# Substitutions in a minibinder against HsaB

The target was HsaB, the reductase subunit of a flavin-dependent monooxygenase from Actinomycetes.

Target sequence: MTANVTPTTGMDSTELRKAFGAFPTGVVALAGMSGPEPTVIVASSFAVGVSQEPPLVMFAVQQSSTTWPILRDLPSLGVSVLGESHTDVIRQLSAKDKTQRFAGVGTTVLPSGALLLDDAPVHFECAIESSHAAGDHEIVVLRVTGLANDHSKQPIVFHRSAFARLSA

Starting binder sequence: SIKKKIKYYLDKFAKEMEKKGIHPDNVDDLDEKFVKYLRKNGKEIDIKKYKPEIEKLVLGLFIDFQNYN

The predicted pose of the binder on its target:
């Protein structure tokens, strides 16, 4: 079967969104302490391996985000790659009532103010390296200043607008 | 099936939100908007009976909106 494509000019936005969702991703919680208040973005646009030296990762955030301006002013950010143990808290982390987002959720605050979710398969401590306008988003490049990798934990997958597990 | 109808309505709802450029900051607001949409356009859907499926689908859409709009 020969590969082919359809031009995106005039394409239905639902068709575009579904095509993007066909690419399976992880899910991260990007978080930090703004004074006494924990703040979090849950995102699937996270990508590793942007650079090895220095170690860079990135994510894309909507320019209209009301949460990113709070996080981008912090000296360090925590990134937790979400695992199977976090399936039930993802919705809570995005709740309207910000005071309930972390209720009963295991977290660790690093000396830098970076906020990590406990029991994640991978943790990154990051500082913002640069940011770049990309259409209606901003690509944020993060320098990894610390990390932990727990091989005993399995990540969750986001695919076709749904959460899935890796199979054995 | 009713689950397929809920997904059909979710896709139409998402298209309307995208056209209007509306990107909710939290999943509860998106839930509320979709439930309102169903009450108007999908009256055959028993919202109380299918609440877990509705919430699951809305969460997936919320994550999509954060990353792809």
């Amino acid at each position: 079967m020969t590969a082919n494509v359809t031009p995106t000019t005039g394409m239905d936005s639902t068709e575009l969104r579904k095509a993007f969702g066909a690419f399976p991703t992880g899910v991260v919680a990007l978080a930090g302490m703004s004074g006494p208040e924990p703040t979090v973005i849950v995102a699937s646009s996270f990508a590793v391996g942007v650079s090895q030296e220095p170690p860079l990762v990135m994510f894309a955030v909507q320019q209209s985000s009301t949460t990113w301006p709070i996080l981008r002013d912090l000296p360090s950010l925590g990134v937790s790659v979400l695992g199977e143990s976090h399936t039930d808290v993802i919705r809570q982390l995005s709740a309207k009532d910000k005071t309930q987002r972390f209720a009963g959720v295991g977290t660790t605050v690093l000396p830098s103010g970076a906020l990590l979710l406990d029991d994640a398969p991978v943790h990154f401590e990051c500082a913002i390296e640069s940011s770049h306008a990309a259409g209606d988003h901003e690509i944020v490049v993060l320098r990894v200043t610390g990390l932990a990798n727990d091989h005993s934990k399995q990540p969750i997958v986001f695919h076709r607008s749904a959460f899935a597990r890796l199979s054995a | 099936s009713i689950k397929k109808k809920i997904k059909y309505y979710l896709d139409k709802f998402a298209k309307e939100m995208e056209k209007k450029g509306i990107h909710p900051d939290n999943v509860d607001d998106l839930d509320e908007k979709f439930v309102k949409y169903l009450r108007k356009n999908g009256k055959e859907i028993d919202i109380k009976k299918y609440k877990p499926e509705i919430e699951k689908l809305v969460l997936g859409l919320f994550i999509d909106f954060q990353n792809y709009n």

All structures and outcomes described here were computed, and none was measured.

## 1. Ala14Gln + Leu59Tyr

When Ala14Gln + Leu59Tyr was introduced into the reference (the best design so far, initially the starting binder), predicted binding declined sharply. Ala14, in binder helix 1, had only grazed target Arg17, whereas Leu59, in helix 3, had packed against target Ile90, Arg91 and Phe163. Tyrosine may have fitted this largely nonpolar patch poorly, but no reliable complex emerged to show which substitution was responsible.

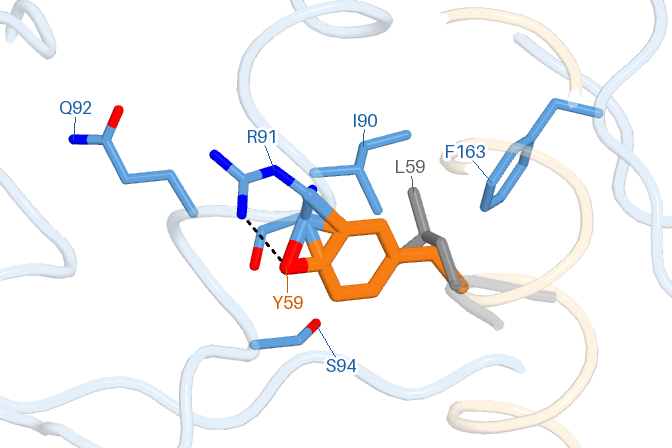
Leu59Tyr near target Ile90, Arg91 and Phe163, with the old side chain gray, the new one orange and target residues blue. Only one of the repeated predictions is pictured each time, with dashes for its possible hydrogen bonds; the text follows the consensus of the predictions, so the two can differ.

## 2. Asp11Glu + Glu18Lys

The Asp11Glu + Glu18Lys candidate was predicted to bind about as well as the reference, which was retained. In helix 1, Glu11 kept the salt bridge to target Arg17 but lost the one to target Lys18, packing against that residue and Thr14 instead. Binder Lys18 rested on target Ser13, giving up the glutamate's hydrogen bond to that serine and its salt bridge to Arg17.

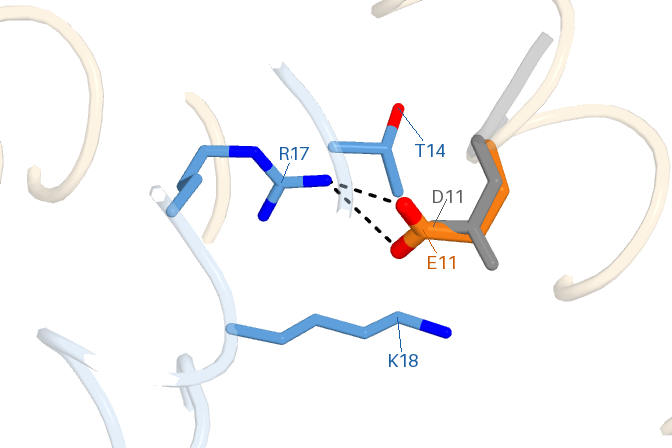
Asp11Glu beside target Thr14, Arg17 and Lys18.

## 3. Asp25His + Asp28Tyr

For Asp25His + Asp28Tyr, the computed affinity was far lower, and the binder could not be placed with confidence. Loop residue Asp25 had hydrogen-bonded to target Thr66. Asp28, in helix 2, had formed a salt bridge with target Arg91 and a hydrogen bond to the Lys96 backbone. Removing negative charge beside these basic residues was a plausible cause.

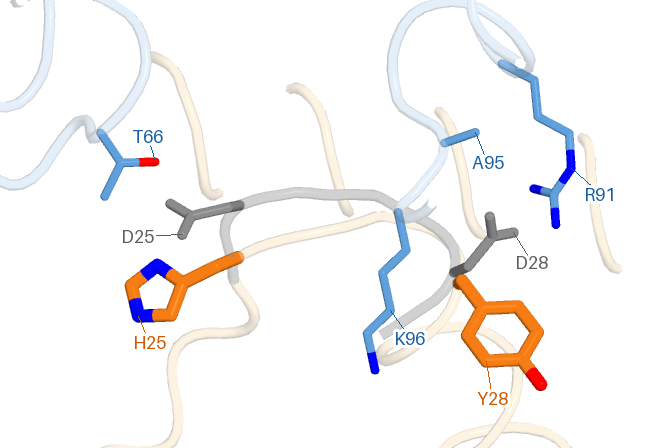
Asp28Tyr and Asp25His with target Thr66, Arg91 and Lys96.

## 4. Glu55Gln + Tyr68Leu

The predicted binding outlook for Glu55Gln + Tyr68Leu was neutral, leaving the reference in place. Gln55, in helix 3, preserved both the packing and the backbone hydrogen bond to target Arg91, suggesting that charge was dispensable here. In the binder's C-terminal tail, Tyr68 had packed on target Phe20, while leucine lay against Arg17.

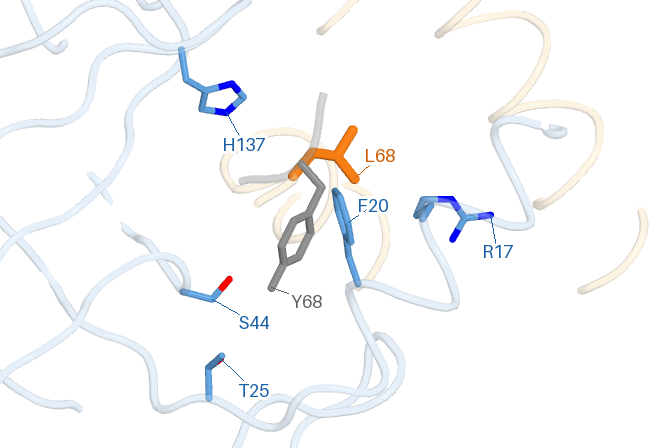
Tyr68Leu near target Arg17 and Phe20.

## 5. Asp31Glu + Gly60Pro

With Asp31Glu + Gly60Pro introduced, predicted binding held steady, and neither substitution was kept. The longer Glu31, in helix 2, maintained the salt bridge with target Arg91. Pro60 packed against target Phe158 and Ser161, which glycine had scarcely reached. Proline tends to strain a helix, and this may have offset the added contact in helix 3.

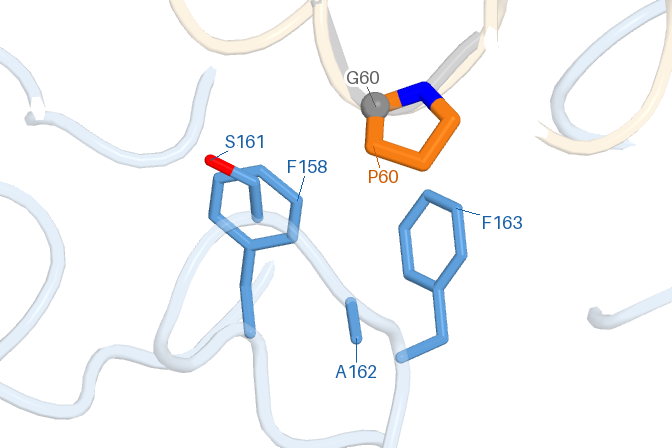
Gly60Pro beside target Phe158 and Ser161.

## 6. Ile63Tyr + Asp64Phe

The Ile63Tyr + Asp64Phe candidate was modelled as binding much like the reference and was not adopted. In helix 3, Tyr63 extended isoleucine's packing on target Val42 and Phe158 to Ile90 and Phe163, and hydrogen-bonded to Ser94 and the Ile90 backbone. Phe64 reached target Phe20 but forfeited aspartate's salt bridge to Arg17 and hydrogen bond to Ser161. Binder Leu59 also lost contact with target Ile90, so gains and losses may have cancelled.

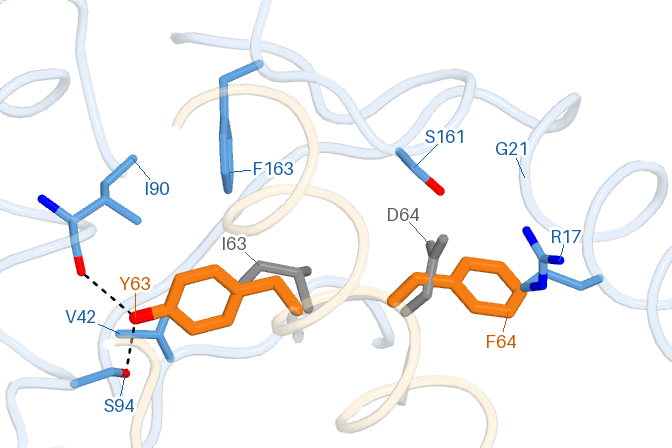
Ile63Tyr and Asp64Phe among target Arg17, Val42, Ile90, Ser94, Ser161 and Phe163.

## 7. Glu55Tyr + Asn67Thr

Computed affinity went down for Glu55Tyr + Asn67Thr. Tyr55 still packed on target Arg91, but without the backbone hydrogen bond. In the tail, binder Thr67 kept asparagine's hydrogen bonds to target Ser44, lost the one to Ser45 and gained a backbone bond to His137. The salt bridges from binder Asp11 to target Arg17 and from binder Asp28 to target Arg91 also disappeared, so the cost may have been distributed across the interface.

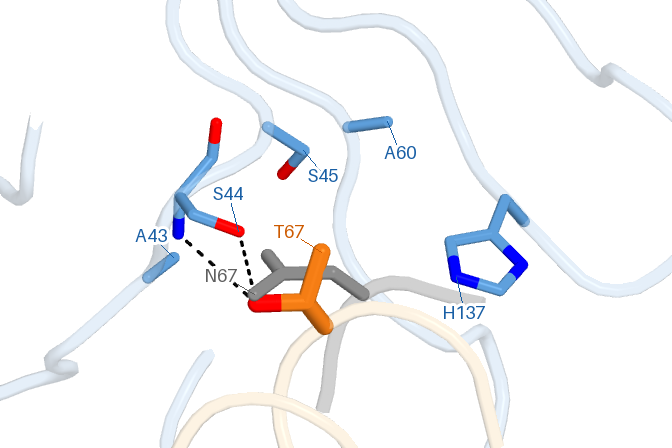
Asn67Thr near target Ser44, Ser45 and His137.

## 8. Glu18Thr + Leu59Glu

For Glu18Thr + Leu59Glu, the predicted outlook was strongly negative, with no dependable binding geometry. Threonine removed the charge that had paired with target Arg17, although candidate 2 had tolerated that loss. The likelier cause was therefore Glu59, which put a carboxylate where leucine had packed against target Ile90 and Phe163. As in candidate 1, a more polar residue at this position accompanied a large decline.

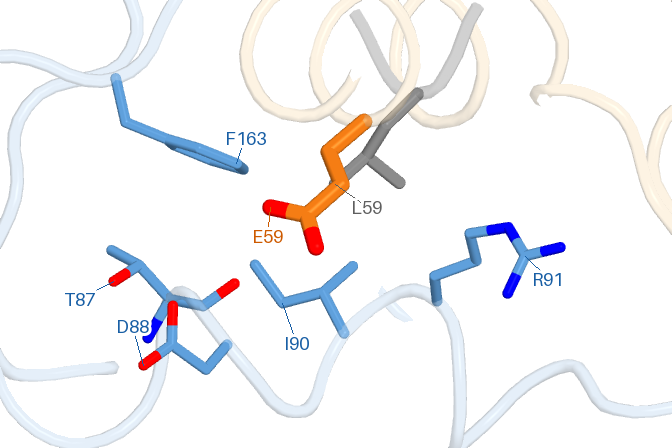
Leu59Glu beside target Ile90, Arg91 and Phe163.

## 9. Val27Asp + Leu61Trp

Introducing Val27Asp + Leu61Trp greatly weakened predicted binding and left the binder's placement uncertain. Val27, in helix 2, had packed on target Arg91 and Ser94 and formed a main-chain hydrogen bond with Ser94. Leu61, in helix 3, had lain against target Arg17. Either the cost of burying an aspartate or crowding by tryptophan could have accounted for the result.

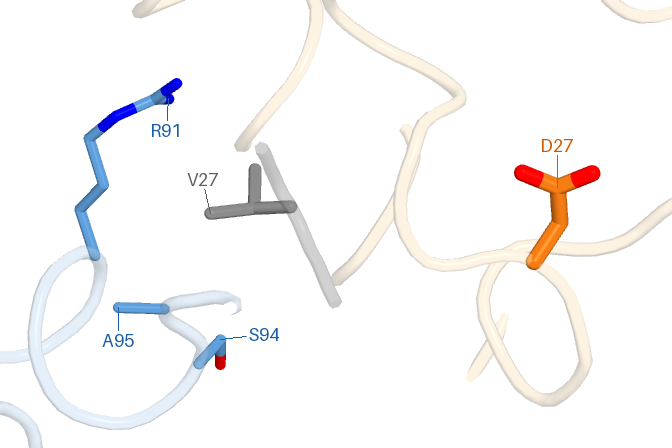
Val27Asp near target Arg91 and Ser94, with the variant superimposed on the earlier design's pose.

## 10. His23Thr + Phe62Met

The His23Thr + Phe62Met candidate was predicted to bind far worse. Loop residue His23 had packed on target Gln62, whereas threonine merely brushed Ser64. In helix 3, Met62 retained little of phenylalanine's contact with target Ser94. Binder Asn26 also came away from target Ala95 and Lys96, and binder Val27 from Arg91, suggesting that one or both rings had helped to seat this region.

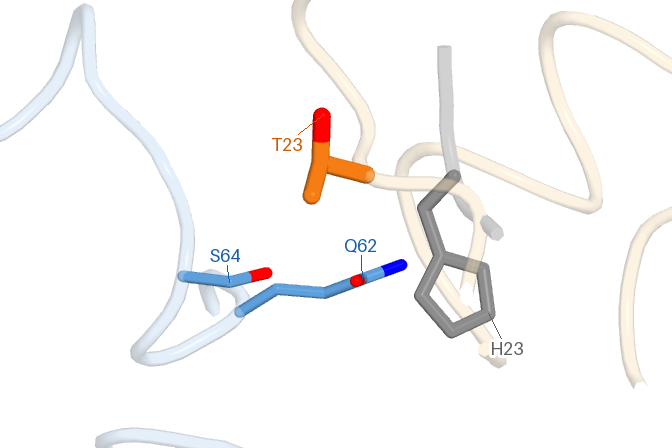
His23Thr near target Gln62 and Ser64.

## 11. Glu55Val + Asn67Thr

The computed affinity of Glu55Val + Asn67Thr was much reduced. As in candidate 7, position 55 kept its packing on target Arg91 but lost the backbone hydrogen bond, and binder Thr67 exchanged a hydrogen bond to target Ser45 for one to His137. Binder Asp11 and Leu61 also lost their salt bridge and packing, respectively, with target Arg17. These contacts did not clearly explain the steeper decline, although valine's low helix propensity may have contributed.

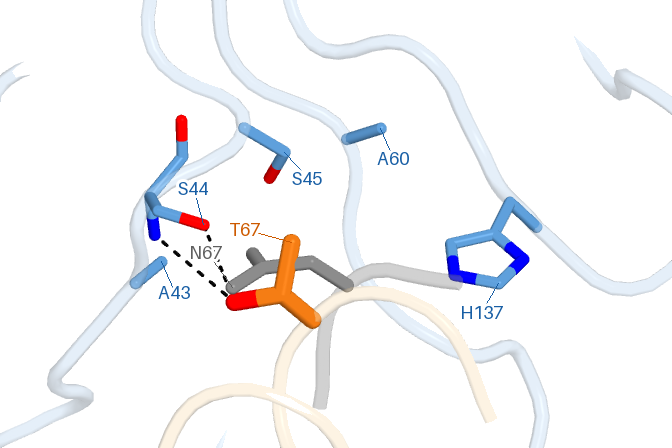
Asn67Thr with target Ser44, Ser45 and His137.

## 12. Asn26Asp + Asn67Thr

The modelled outlook for Asn26Asp + Asn67Thr was very unfavorable, and no trustworthy complex was obtained. Loop residue Asn26 had packed on target Ala95 and Lys96, and an acid near that lysine might have seemed compatible. Asn67Thr, which altered the tail beside target Ser44 and Ser45, had now accompanied a decline with three different partners. It was thus suspect, though never tested alone.

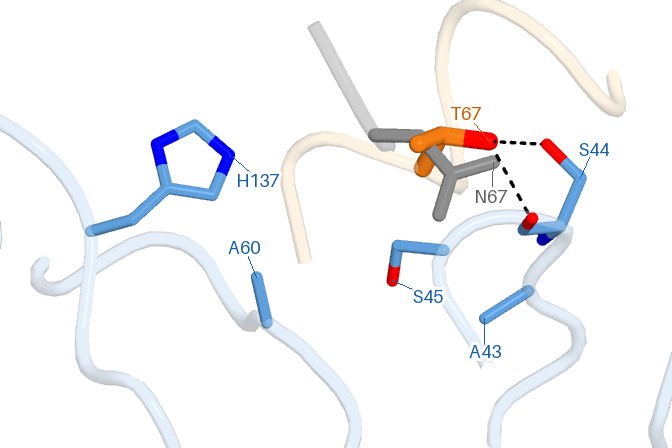
Asn67Thr beside target Ala43, Ser44 and Ser45.

## 13. Glu18Lys + Asp31Glu

When Glu18Lys + Asp31Glu was introduced, predicted binding improved, and this candidate became the reference. Binder Lys18 only skimmed target Ser13 and lacked the former salt bridge to Arg17. Glu31 preserved the salt bridge to target Arg91, while binder Glu55 ceased to pack on that arginine. The contacts did not explain the gain. Each substitution had already appeared in a neutral pair (candidates 2 and 5), so neither could be credited individually.

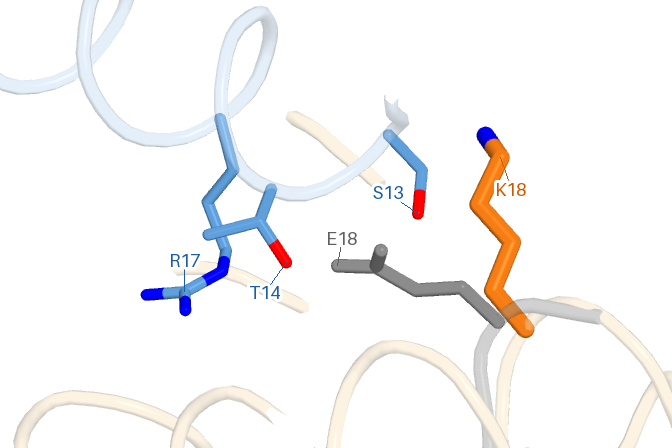
Glu18Lys near target Ser13, Thr14 and Arg17.

## 14. Asn26Gln + Ile63Leu

The Asn26Gln + Ile63Leu candidate was expected to bind less well than the new reference. Gln26 packed on target Ala95 and Lys96 as asparagine had, and Leu63 added target Phe163 to the contacts with Val42 and Phe158. Nearby, binder Asp29 stopped packing on target Lys96, while Asp25 and Asp28 gained contacts. These small shifts offered no clear reason for the decline.

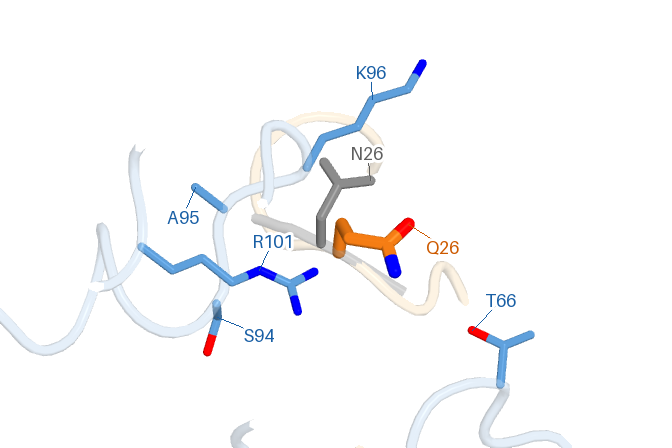
Asn26Gln beside target Ala95 and Lys96.

## 15. His23Lys + Ile63Phe

Computed affinity rose for His23Lys + Ile63Phe, and both substitutions were carried forward. His23 had made only marginal contact with target Gln62 and Ser64 in the reference, whereas the long, positively charged Lys23 formed a salt bridge with target Asp136. Phe63 kept the packing on target Val42 and Phe158 and extended it to Ala43, Ile90 and Phe163. The ring appeared to fill this hydrophobic site more completely, but its contribution could not be separated from that of the salt bridge.

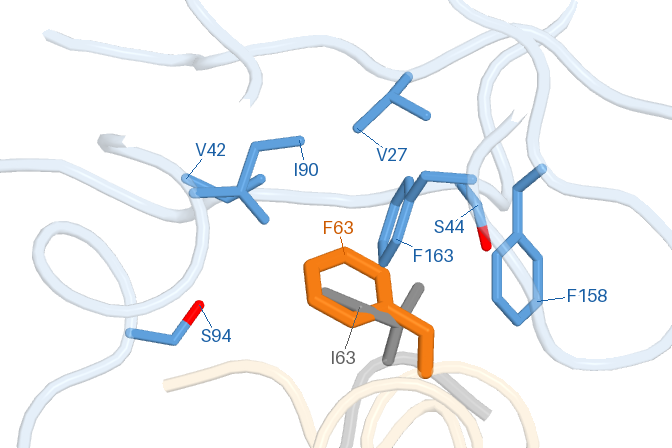
Ile63Phe among target Val42, Ile90, Phe158 and Phe163.

## 16. Asp11Tyr + Asn26Gln

For Asp11Tyr + Asn26Gln, the predicted outlook was markedly worse, and no confident binding mode was found. Asp11 had formed salt bridges with target Arg17 and Lys18, which an uncharged tyrosine could not replace. This was a plausible cause, but Asn26Gln, beside target Ala95 and Lys96, had also been part of a weaker candidate earlier.

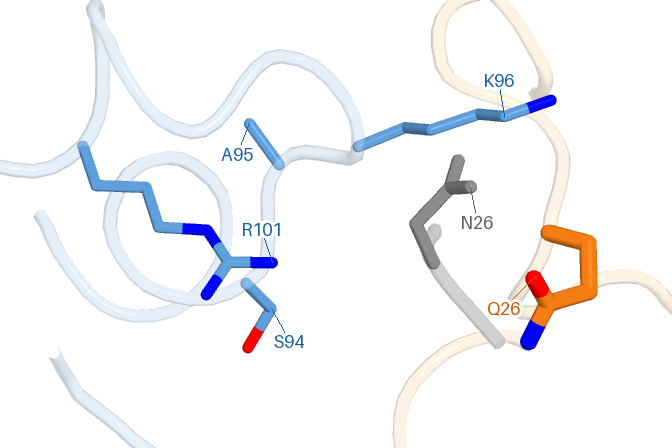
Asn26Gln near target Ser94, Ala95 and Lys96.

## 17. Lys18Gln + Phe63Ile

Once Lys18Gln + Phe63Ile was introduced, predicted binding declined, and the reference was retained. Binder Gln18 hydrogen-bonded to target Ser13, against which lysine had packed. Ile63 touched only target Val42 and Phe158, relinquishing Ala43, Ile90 and Phe163, and binder Gln66 lost its backbone hydrogen bond to target His137. The result supported a role for the aromatic ring without isolating it.

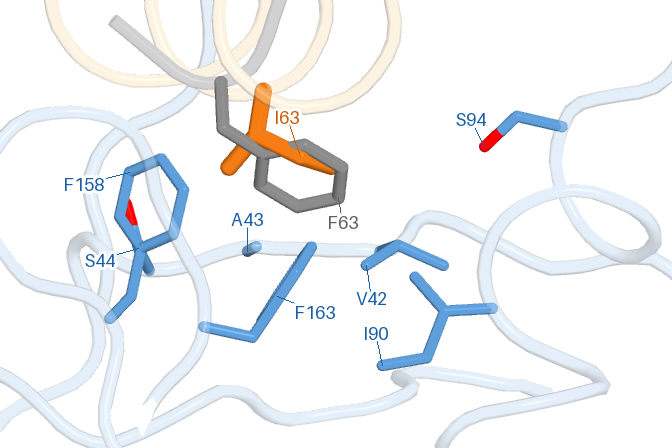
Phe63Ile among target Val42, Ala43, Ile90, Phe158 and Phe163.

## The final design

The best design was candidate 15, carrying Glu18Lys + His23Lys + Asp31Glu + Ile63Phe. It was predicted to bind far better than the starting binder, with a confidently modelled interface. Its tail also sat differently, with binder Tyr68 on target Ile41, Val42 and Ala43, and binder Asn69 hydrogen-bonded to target Ser65, Thr66, Thr67 and Arg101.

Final binder sequence: SIKKKIKYYLDKFAKEMKKKGIKPDNVDDLEEKFVKYLRKNGKEIDIKKYKPEIEKLVLGLFFDFQNYN

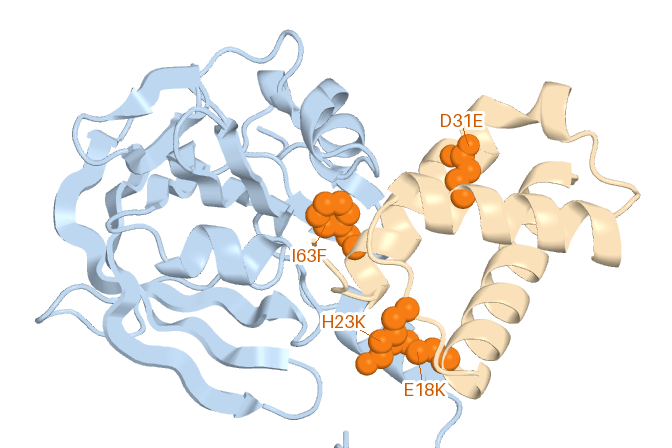
The final complex, with the target pale blue, the binder pale orange and side chains differing from the start as orange spheres.

## What the predictions favored

The predictions favored a hydrophobic center, with binder Leu59 against target Ile90 and Phe163, and Phe63 spanning Val42, Ala43, Ile90, Phe158 and Phe163. Binder Val27 and Phe62 added nonpolar packing on target Ser94.

Around this center, they favored complementary charges. Binder Asp11 and Asp64 paired with target Arg17, Asp28 and Glu31 with Arg91, Asp29 with Lys96, and Lys23 with Asp136. Binder position 18 needed no acid and held lysine in the best design.

The predictions argued against polar or charged replacements at binder positions 27 and 59, tyrosine in place of Asp11 or Asp28, and loss of the Phe62 ring. Replacing Asn26 or Asn67 also accompanied declines, as did tyrosine or valine at position 55, where glutamine was tolerated. Because every substitution was tested in a pair, these preferences remained inferences.